# Reading a minibinder interface on mycothiol acetyltransferase

The surface this minibinder covers runs from a cleft lined with aromatic and aliphatic side chains, along exposed β-strand edges, to the face of a helix. It belongs to the N-acetyltransferase domain of mycothiol acetyltransferase from Rothia mucilaginosa. The 84-residue binder meets it with an N-terminal loop, strands and helices.

Target sequence: LRMRTFTGADEFPWLRVNAAAFAHHPEQGKLTLADLRERTGSPWFRPEGFFIASEVEDDSAIAAFTWTKIPTGQEQSELSPSGEIYVVGVNPQAQGGGLGRTLTLRALAYLACAEDENGEPLRAIDLYVDADNTAAYSLYTSLGFGVATVDRMYAPAQQDEPAA

Starting binder: GLAQFSDRVPPGFTRVRTPAGDEPSEEIKRRYGEYVIIRLQRRLLISELRIVLRAIEALRERRPGHAAELSEVIAELRARIAAQ

Here is the predicted structure of the unmutated complex.
């Protein structure tokens, strides 16, 4: 494997590996080219913070990736400016070699040395993970992450269900 | 998958932020059909760069194929720590 940064040639290979890595997630695994381009065309996008581990012989064969985000326009506070480990995925066919930890550490190292758009060092690093993803939770707690907030996604309840 | 987009809400879902420690049950997931599990947000204060440095140094020993890249990262981290 070799590690490198994202380019336009990676759009479709990334969509494929992202779909595979998140096959059981209703939102992340169904991302389209338009969703990707909306983000890569945004003012916050930094390709040097988007890491891809691909096979040496085949750049389209992505084994794992980590994408970081440093939002623009952040207010100064005790924990701001912050950076984000925006998405981390491992191709299911490449699991078992510690790639999740490797790519997470690469993102941490990048963000630890990065600055916001005003040249300010980051004061915190955030990420989002499903609550039932026990393996990811264990990995991140081993790296010093703790719970800050909980965001829940609810479908509207049906209050007047038909009689059974 | 290990981490996912923070800025997306599936169609037909409502995103609600609650205090840490509350988690959806499997019963809620069944009850609401396409209910999406809430993401946990985690933070690391940048001032703890030494923990990150030690982890990257250990990674370099385990991944010799990335040693040159990881050595550059280690040098950047050491310089950042020294500037404090």
């Amino acid at each position: 494997l070799r590690m490198r940064t994202f380019t336009g040639a990676d759009e479709f290979p990334w969509l494929r590996v992202n779909a595979a890595a998140f096959a059981h997630h209703p939102e992340q695994g169904k991302l389209t080219l338009a969703d990707l381009r909306e983000r890569t065309g945004s003012p916050w996008f930094r390709p040097e913070g988007f890491f891809i581990a691909s096979e040496v012989e085949d750049d389209s064969a992505i084994a794992a990736f980590t994408w970081t985000k440093i939002p623009t326009g952040q207010e100064q506070s005790e924990l701001s400016p912050s950076g984000e480990i925006y998405v981390v995925g491992v191709n299911p066919q490449a699991q078992g070699g510690g790639l999740g930890r490797t790519l997470t550490l690469r993102a941490l190292a990048y963000l630890a040395c990065a600055e916001d758009e005003n040249g300010e060092p980051l004061r915190a690093i955030d990420l989002y993970v499903d609550a039932d993803n026990t393996a990811a939770y264990s990995l991140y707690t081993s790296l010093g992450f703790g719970v800050a907030t909980v965001d829940r996604m609810y479908a509207p309840a049906q209050q007047d269900e038909p009689a059974a | 998958g290990l981490a996912q987009f923070s800025d997306r809400v599936p169609p037909g879902f409502t995103r609600v932020r609650t205090p840490a420690g509350d988690e959806p049950s499997e019963e809620i997931k069944r009850r609401y059909g396409e209910y999406v599990i809430i993401r946990l947000q985690r933070r690391l204060l940048i001032s703890e760069l030494r923990i990150v440095l030690r982890a990257i140094e250990a990674l370099r020993e385990r991944r010799p194929g990335h040693a040159a890249e990881l050595s550059e990262v280690i040098a950047e981290l050491r310089a950042r720590i020294a500037a404090q």

Every structure and binding effect described here is a computational prediction, not a measurement. Each mutant is compared with the parent sequence, the best design up to that point, and all substitutions are in the binder.

## 1. F5M

Problem: Would F5M disrupt binding to the target?

Solution: No, predicted binding looks undisturbed. In the binder's N-terminal loop, Met5 keeps the contacts of Phe5, including target Leu31, Trp67 and Tyr86, and adds a backbone hydrogen bond to Tyr86. A flexible hydrophobic chain apparently serves as well as a ring. The parent sequence stays.

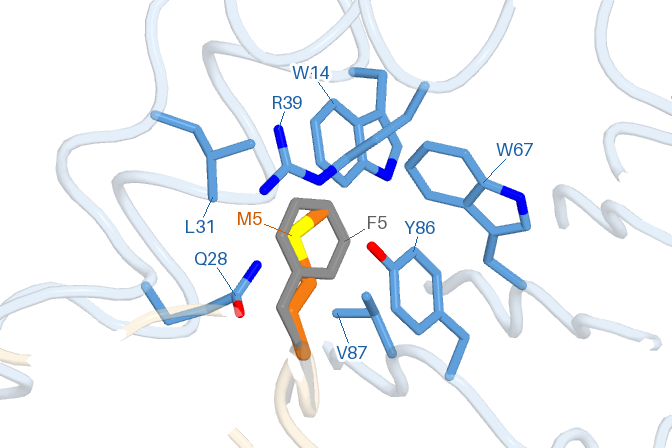
F5M, with the old side chain gray, the new one orange, and target residues including Leu31, Trp67 and Tyr86 blue. Only one of the repeated predictions is pictured each time, with dashes for its possible hydrogen bonds; the text counts only contacts that most of the models share.

## 2. Q4Y/I46W

Problem: How does Q4Y/I46W alter the way the binder recognises the target?

Solution: Predicted recognition is unchanged, and neither substitution is kept. In the binder's loop, Tyr4 reaches target Phe22 and still hydrogen-bonds to Asp130, but loses glutamine's backbone bond to Tyr128, perhaps an even trade. Binder loop position 46 makes no steady contact before or after.

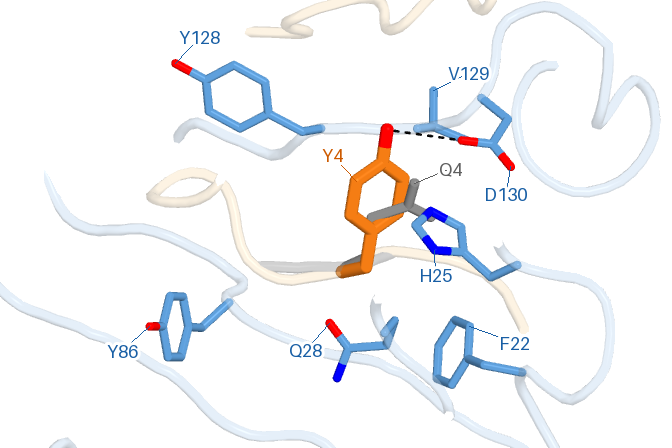
Q4Y beside target Phe22, His25, Tyr128 and Asp130.

## 3. Y35P/R42L

Problem: If the parent sequence acquires Y35P/R42L, which direction would binding move?

Solution: Upward, by a large predicted margin. On the binder's second strand, Leu42 keeps arginine's contact with target Phe145, adds Gly144 and pairs its backbone with Ile125. In the preceding loop, Pro35 rests on target Arg152, where tyrosine touched Met153.

Leucine plausibly suits its nonpolar surroundings better than a charged group, and proline may stiffen the loop, but their effects cannot be separated. Both carry forward.

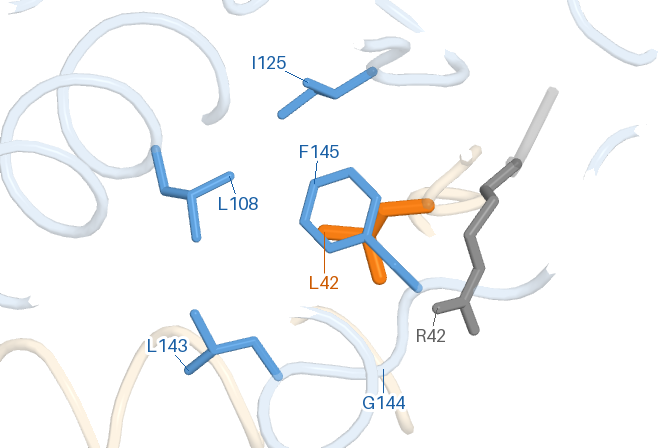
R42L near target Ile125, Gly144 and Phe145, with the old binder laid onto the new pose.

## 4. L2V

Problem: Might the L2V mutant be expected to bind more poorly?

Solution: No, similar binding is expected. The binder's shorter Val2 gives up target Gly100 and Ala136 and leans on Tyr140. Its backbone bonds to Val88 and Tyr140 survive, and may matter more than side-chain length. Leucine stays.

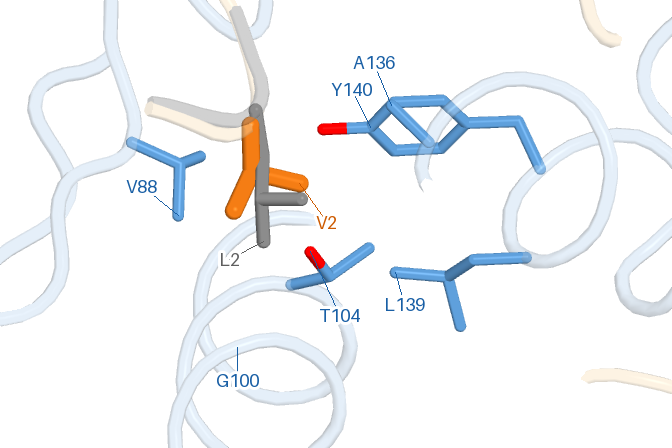
L2V among target Val88, Gly100, Ala136 and Tyr140.

## 5. E69Q

Problem: Does E69Q retain, exceed or fall short of the parent sequence's binding?

Solution: It is predicted to retain it. Removing this charge from the binder's third helix breaks a salt bridge to target Arg106, leaving Gln69 just grazing target Met3. The bridge seems dispensable, though the substitution is not adopted.

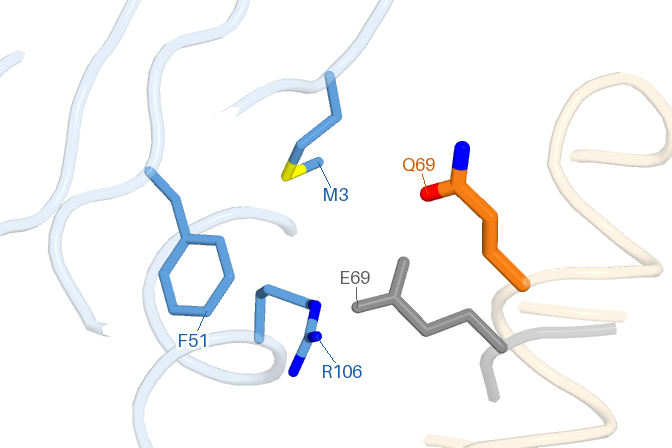
E69Q with target Met3, Phe51 and Arg106.

## 6. P10L/R31W

Problem: Would P10L/R31W be expected to bind less well than the parent sequence?

Solution: No, comparable binding is predicted. Binder Leu10, in a loop, adds a backbone hydrogen bond to target Glu27 but loses Met153. On the binder's first helix, Trp31 lies against target Tyr154 and Ala155, whereas arginine hardly reached the target. Binder Tyr32 loses its own contact with Tyr154, possibly cancelling the gain. Neither substitution is kept.

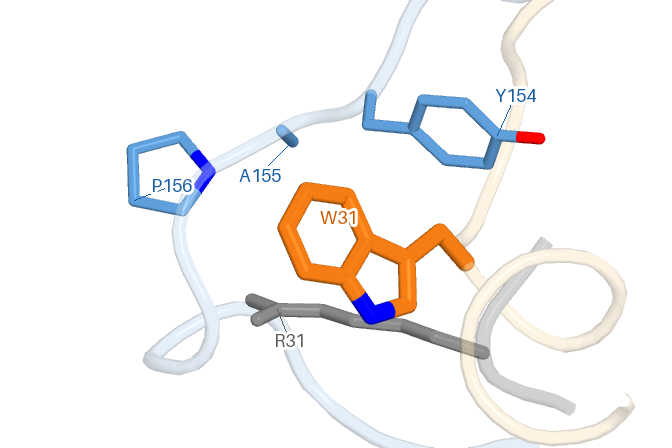
R31W by target Tyr154, Ala155 and Pro156, with the old binder overlaid on the new pose.

## 7. R8K

Problem: Would R8K disrupt binding?

Solution: No, modelled binding holds steady. The binder's Lys8 preserves the loop's salt bridge to target Asp35 and touches Glu27 and Leu31. Arginine's close approach to the like-charged target Arg39 disappears, with no evident benefit, so the parent sequence stands.

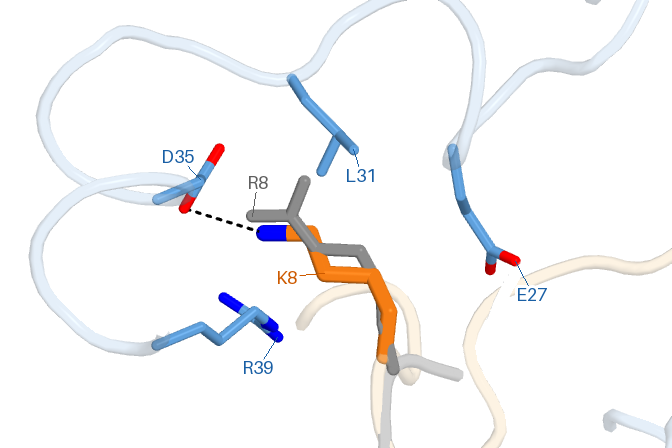
R8K among target Glu27, Leu31, Asp35 and Arg39.

## 8. T18V/P35L

Problem: How does T18V/P35L affect recognition of the target?

Solution: Computed recognition stays about the same. On the binder's first strand, Val18 keeps the backbone bond to target Val150 made by the similarly shaped threonine, and touches Arg152. Binder Leu35 trades proline's Arg152 contact for packing and backbone pairing with target Met153. Proline thus seems replaceable, but the pair is not carried forward.

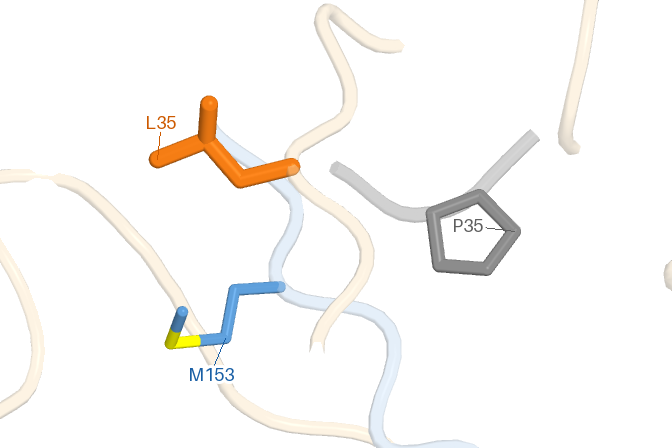
P35L beside target Met153, with the old binder superimposed on the new pose.

## 9. I38L

Problem: Were the parent sequence to acquire I38L, which way would binding move?

Solution: Probably nowhere; the prediction is flat. On the binder's second strand, Leu38 keeps the backbone bond to target Val129 and extends its packing from Ala131 to Tyr137, Val147 and Val150. The contacts do not explain why this brings no gain. Isoleucine remains.

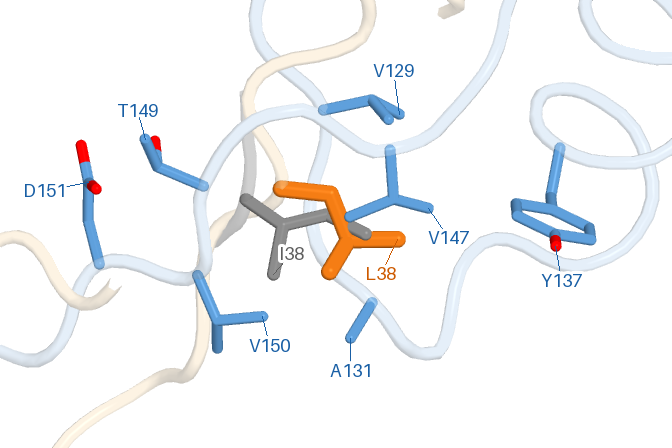
I38L among target Val129, Ala131, Tyr137, Val147 and Val150.

## 10. L2F

Problem: Might L2F be expected to weaken binding?

Solution: No, it is expected to be similar. Binder Phe2 holds all of leucine's contacts and also reaches target Val90 and Leu139. The pocket appears to accommodate a ring without rewarding it, and the substitution is set aside.

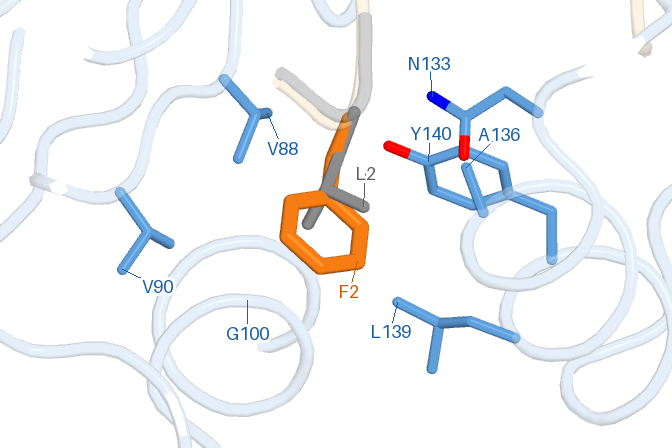
L2F with target Val88, Val90, Ala136 and Leu139.

## 11. I56A

Problem: Does I56A match, exceed or fall short of the parent sequence in binding?

Solution: It far exceeds it in the prediction. On the binder's second helix, Ile56 touched target Ala109, while Ala56 sits against Leu105, taking over from binder Ala55. Binder Leu59 also gains contact with target Arg101.

A likely reading is that alanine, small and favorable in helices, lets the surfaces settle together better than branched isoleucine does. I56A joins the parent sequence.

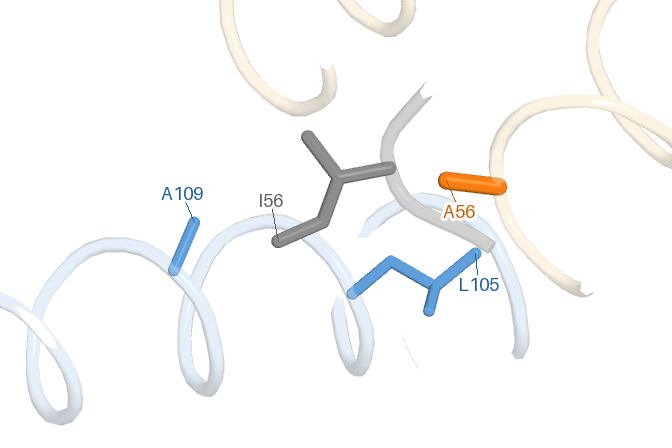
I56A beside target Leu105 and Ala109.

## 12. Y32L

Problem: Would the Y32L mutant be expected to bind less well than the parent sequence?

Solution: No, comparable binding is predicted. On the binder's first helix, Tyr32 spans target Arg152, Met153 and Tyr154, while leucine reaches only Arg152. The ring's wider coverage seems unnecessary in this parent sequence, which stays as it is.

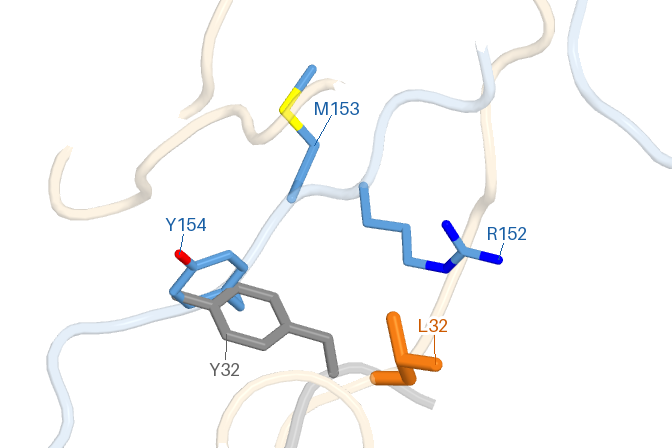
Y32L next to target Arg152, Met153 and Tyr154.

## 13. I37V/R39K

Problem: Would I37V/R39K disrupt binding to the target?

Solution: No, computed binding looks undisturbed. On the binder's second strand, Val37 loses target Met153 but keeps Tyr128. Binder Lys39 drops a hydrogen bond to target Thr149 while preserving the salt bridge to Asp126. Charge and backbone pairing both survive, which may explain the tolerance. Neither substitution is adopted.

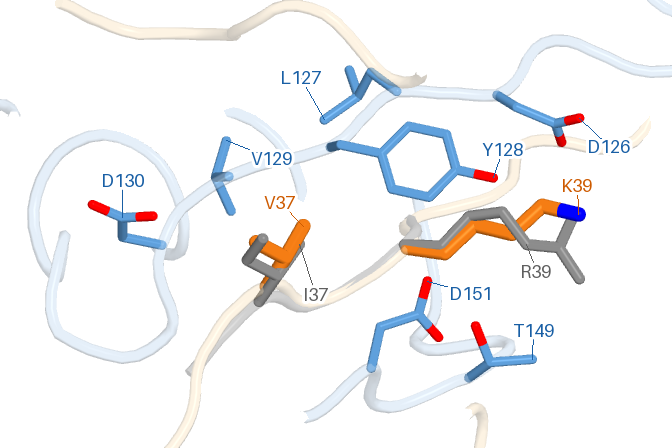
I37V/R39K with target Asp126, Tyr128, Thr149 and Asp151.

## 14. P19L

Problem: How does P19L change the binder's recognition of the target?

Solution: No change is predicted. Proline and leucine alike only brush target Ala148 and Thr149 from the binder's first strand, so this side chain probably contributes little. Proline stays.

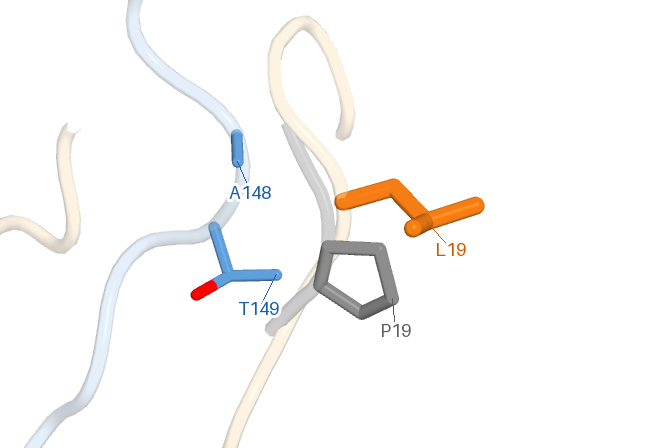
P19L near target Ala148 and Thr149.

## 15. L40E

Problem: Suppose the parent sequence acquires L40E: where would binding go?

Solution: Upward, the prediction says. Binder Leu40 paired its backbone with target Leu127 and nestled among Tyr137, Tyr140 and Phe145. Glu40 pairs with target Val129 instead and touches Ala131 and Val147, while binder Leu42 takes over the Leu127 site. The second strand has slid by two residues.

Glutamate forms no salt bridge, so the benefit may be indirect: a charge is costly to bury and could favor the shifted alignment. Binder Tyr32 also gains target Ala157, and binder Pro35 gains target Tyr154. L40E carries forward.

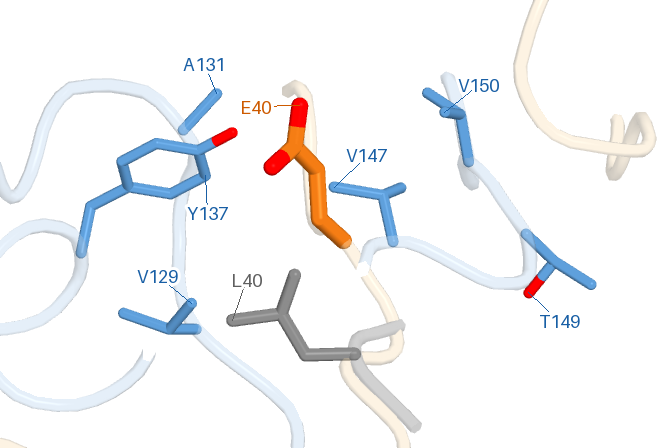
L40E near target Val129, Ala131 and Val147, with the old binder laid onto the new pose.

## 16. L2Y

Problem: Might the L2Y mutant be expected to bind the target more poorly?

Solution: No, similar binding is expected. Like phenylalanine, binder Tyr2 adds target Val90 and Leu139, and it also hydrogen-bonds to Gln95. The backbone bonds persist, again suggesting that extra side-chain contacts count for little here. Leucine is retained.

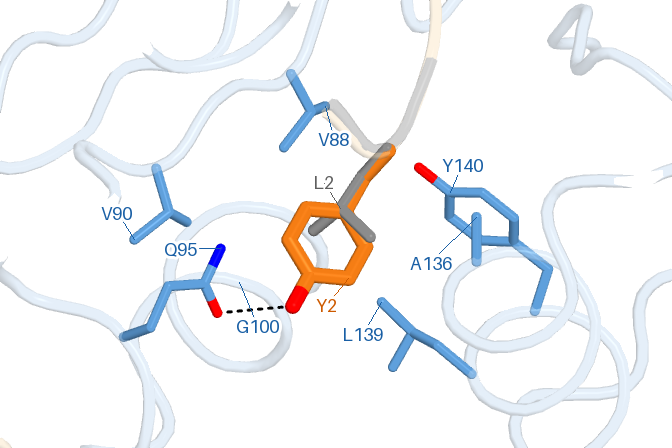
L2Y among target Val88, Val90, Gln95 and Leu139.

## 17. L2F/Y32V

Problem: Does L2F/Y32V retain, exceed or fall short of the parent sequence's binding?

Solution: It is predicted to fall far short, and is dropped. Binder Phe2 makes the same contacts as before. Binder Val32, however, loses tyrosine's hold on target Tyr154 and Ala157, and nearby binder Pro35 leaves target Arg152 and Tyr154.

Since L2F alone is neutral, suspicion falls on valine, which is shorter than the tolerated leucine and less suited to a helix. Those comparisons come from earlier parent sequences, so the blame is tentative.

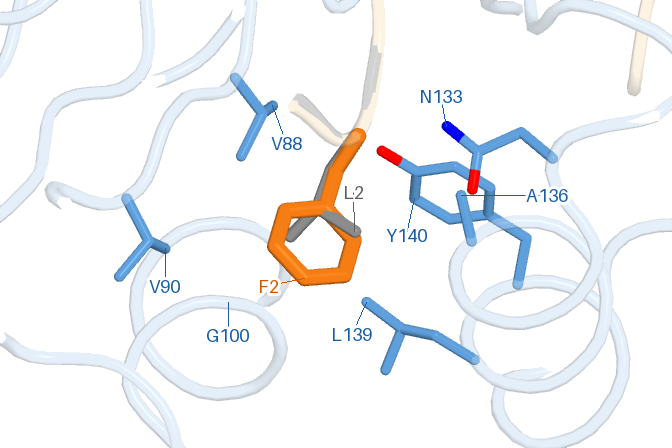
L2F beside target Val88, Val90, Leu139 and Tyr140.

## 18. P10R/R39W

Problem: Would P10R/R39W be expected to bind less well than the parent sequence?

Solution: Yes, much weaker binding is predicted. Binder Arg10 gains a salt bridge to target Glu27. Binder Trp39 loses arginine's salt bridge to target Asp130 and its packing against Tyr128, and its backbone partner switches from Asp151 to Met153.

A bulky, uncharged ring may unsettle the strand, consistent with the earlier tolerance of lysine, though neither substitution is tested alone. Both are discarded.

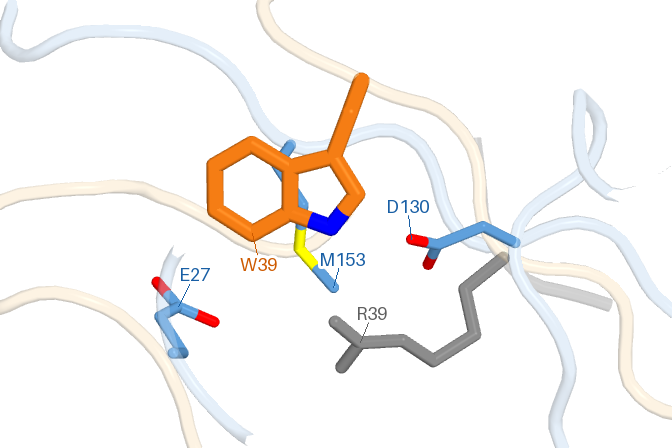
R39W with target Glu27, Asp130 and Met153, the old binder overlaid on the new pose.

## What this target wants from a binder

The best design is mutant 15, which carries Y35P/L40E/R42L/I56A and is predicted to bind far better than the start, with a confidently modelled interface.

Final sequence: GLAQFSDRVPPGFTRVRTPAGDEPSEEIKRRYGEPVIIREQLRLLISELRIVLRAAEALRERRPGHAAELSEVIAELRARIAAQ

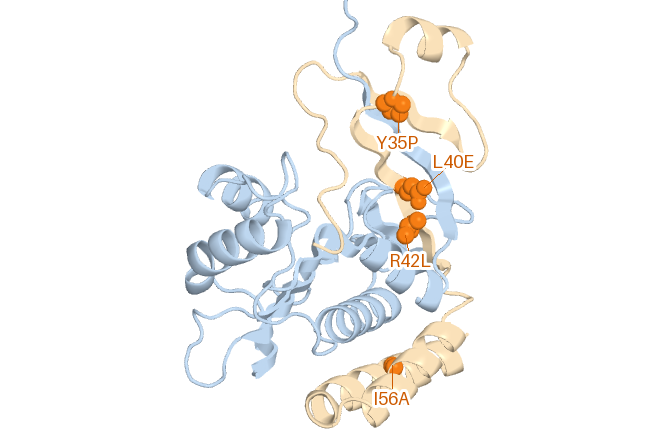
The final complex, with the target pale blue, the binder pale orange and side chains that differ from the start as orange spheres.

The predictions favor a binder held by backbone pairing. Its N-terminal loop bonds to target Val88 and Tyr128, with hydrophobic side chains of varied shape accepted at binder positions 2 and 5. Its first strand follows target Val150 to Tyr154.

On the binder's second strand, the favored arrangement has glutamate at 40, leucine at 42 against target Leu127, Tyr140 and Phe145, and a positive charge at 39 facing target Asp130. Proline suits the preceding loop at 35. On the binder's helices, the predictions favor small alanine at 56, opposite target Leu105, and a side chain at 32 long enough to reach the target.

The combinations to avoid are L2F/Y32V and P10R/R39W, probably because they strip contacts from binder positions 32 and 39. Simply adding packing, as at binder positions 2 and 38, brings no predicted gain.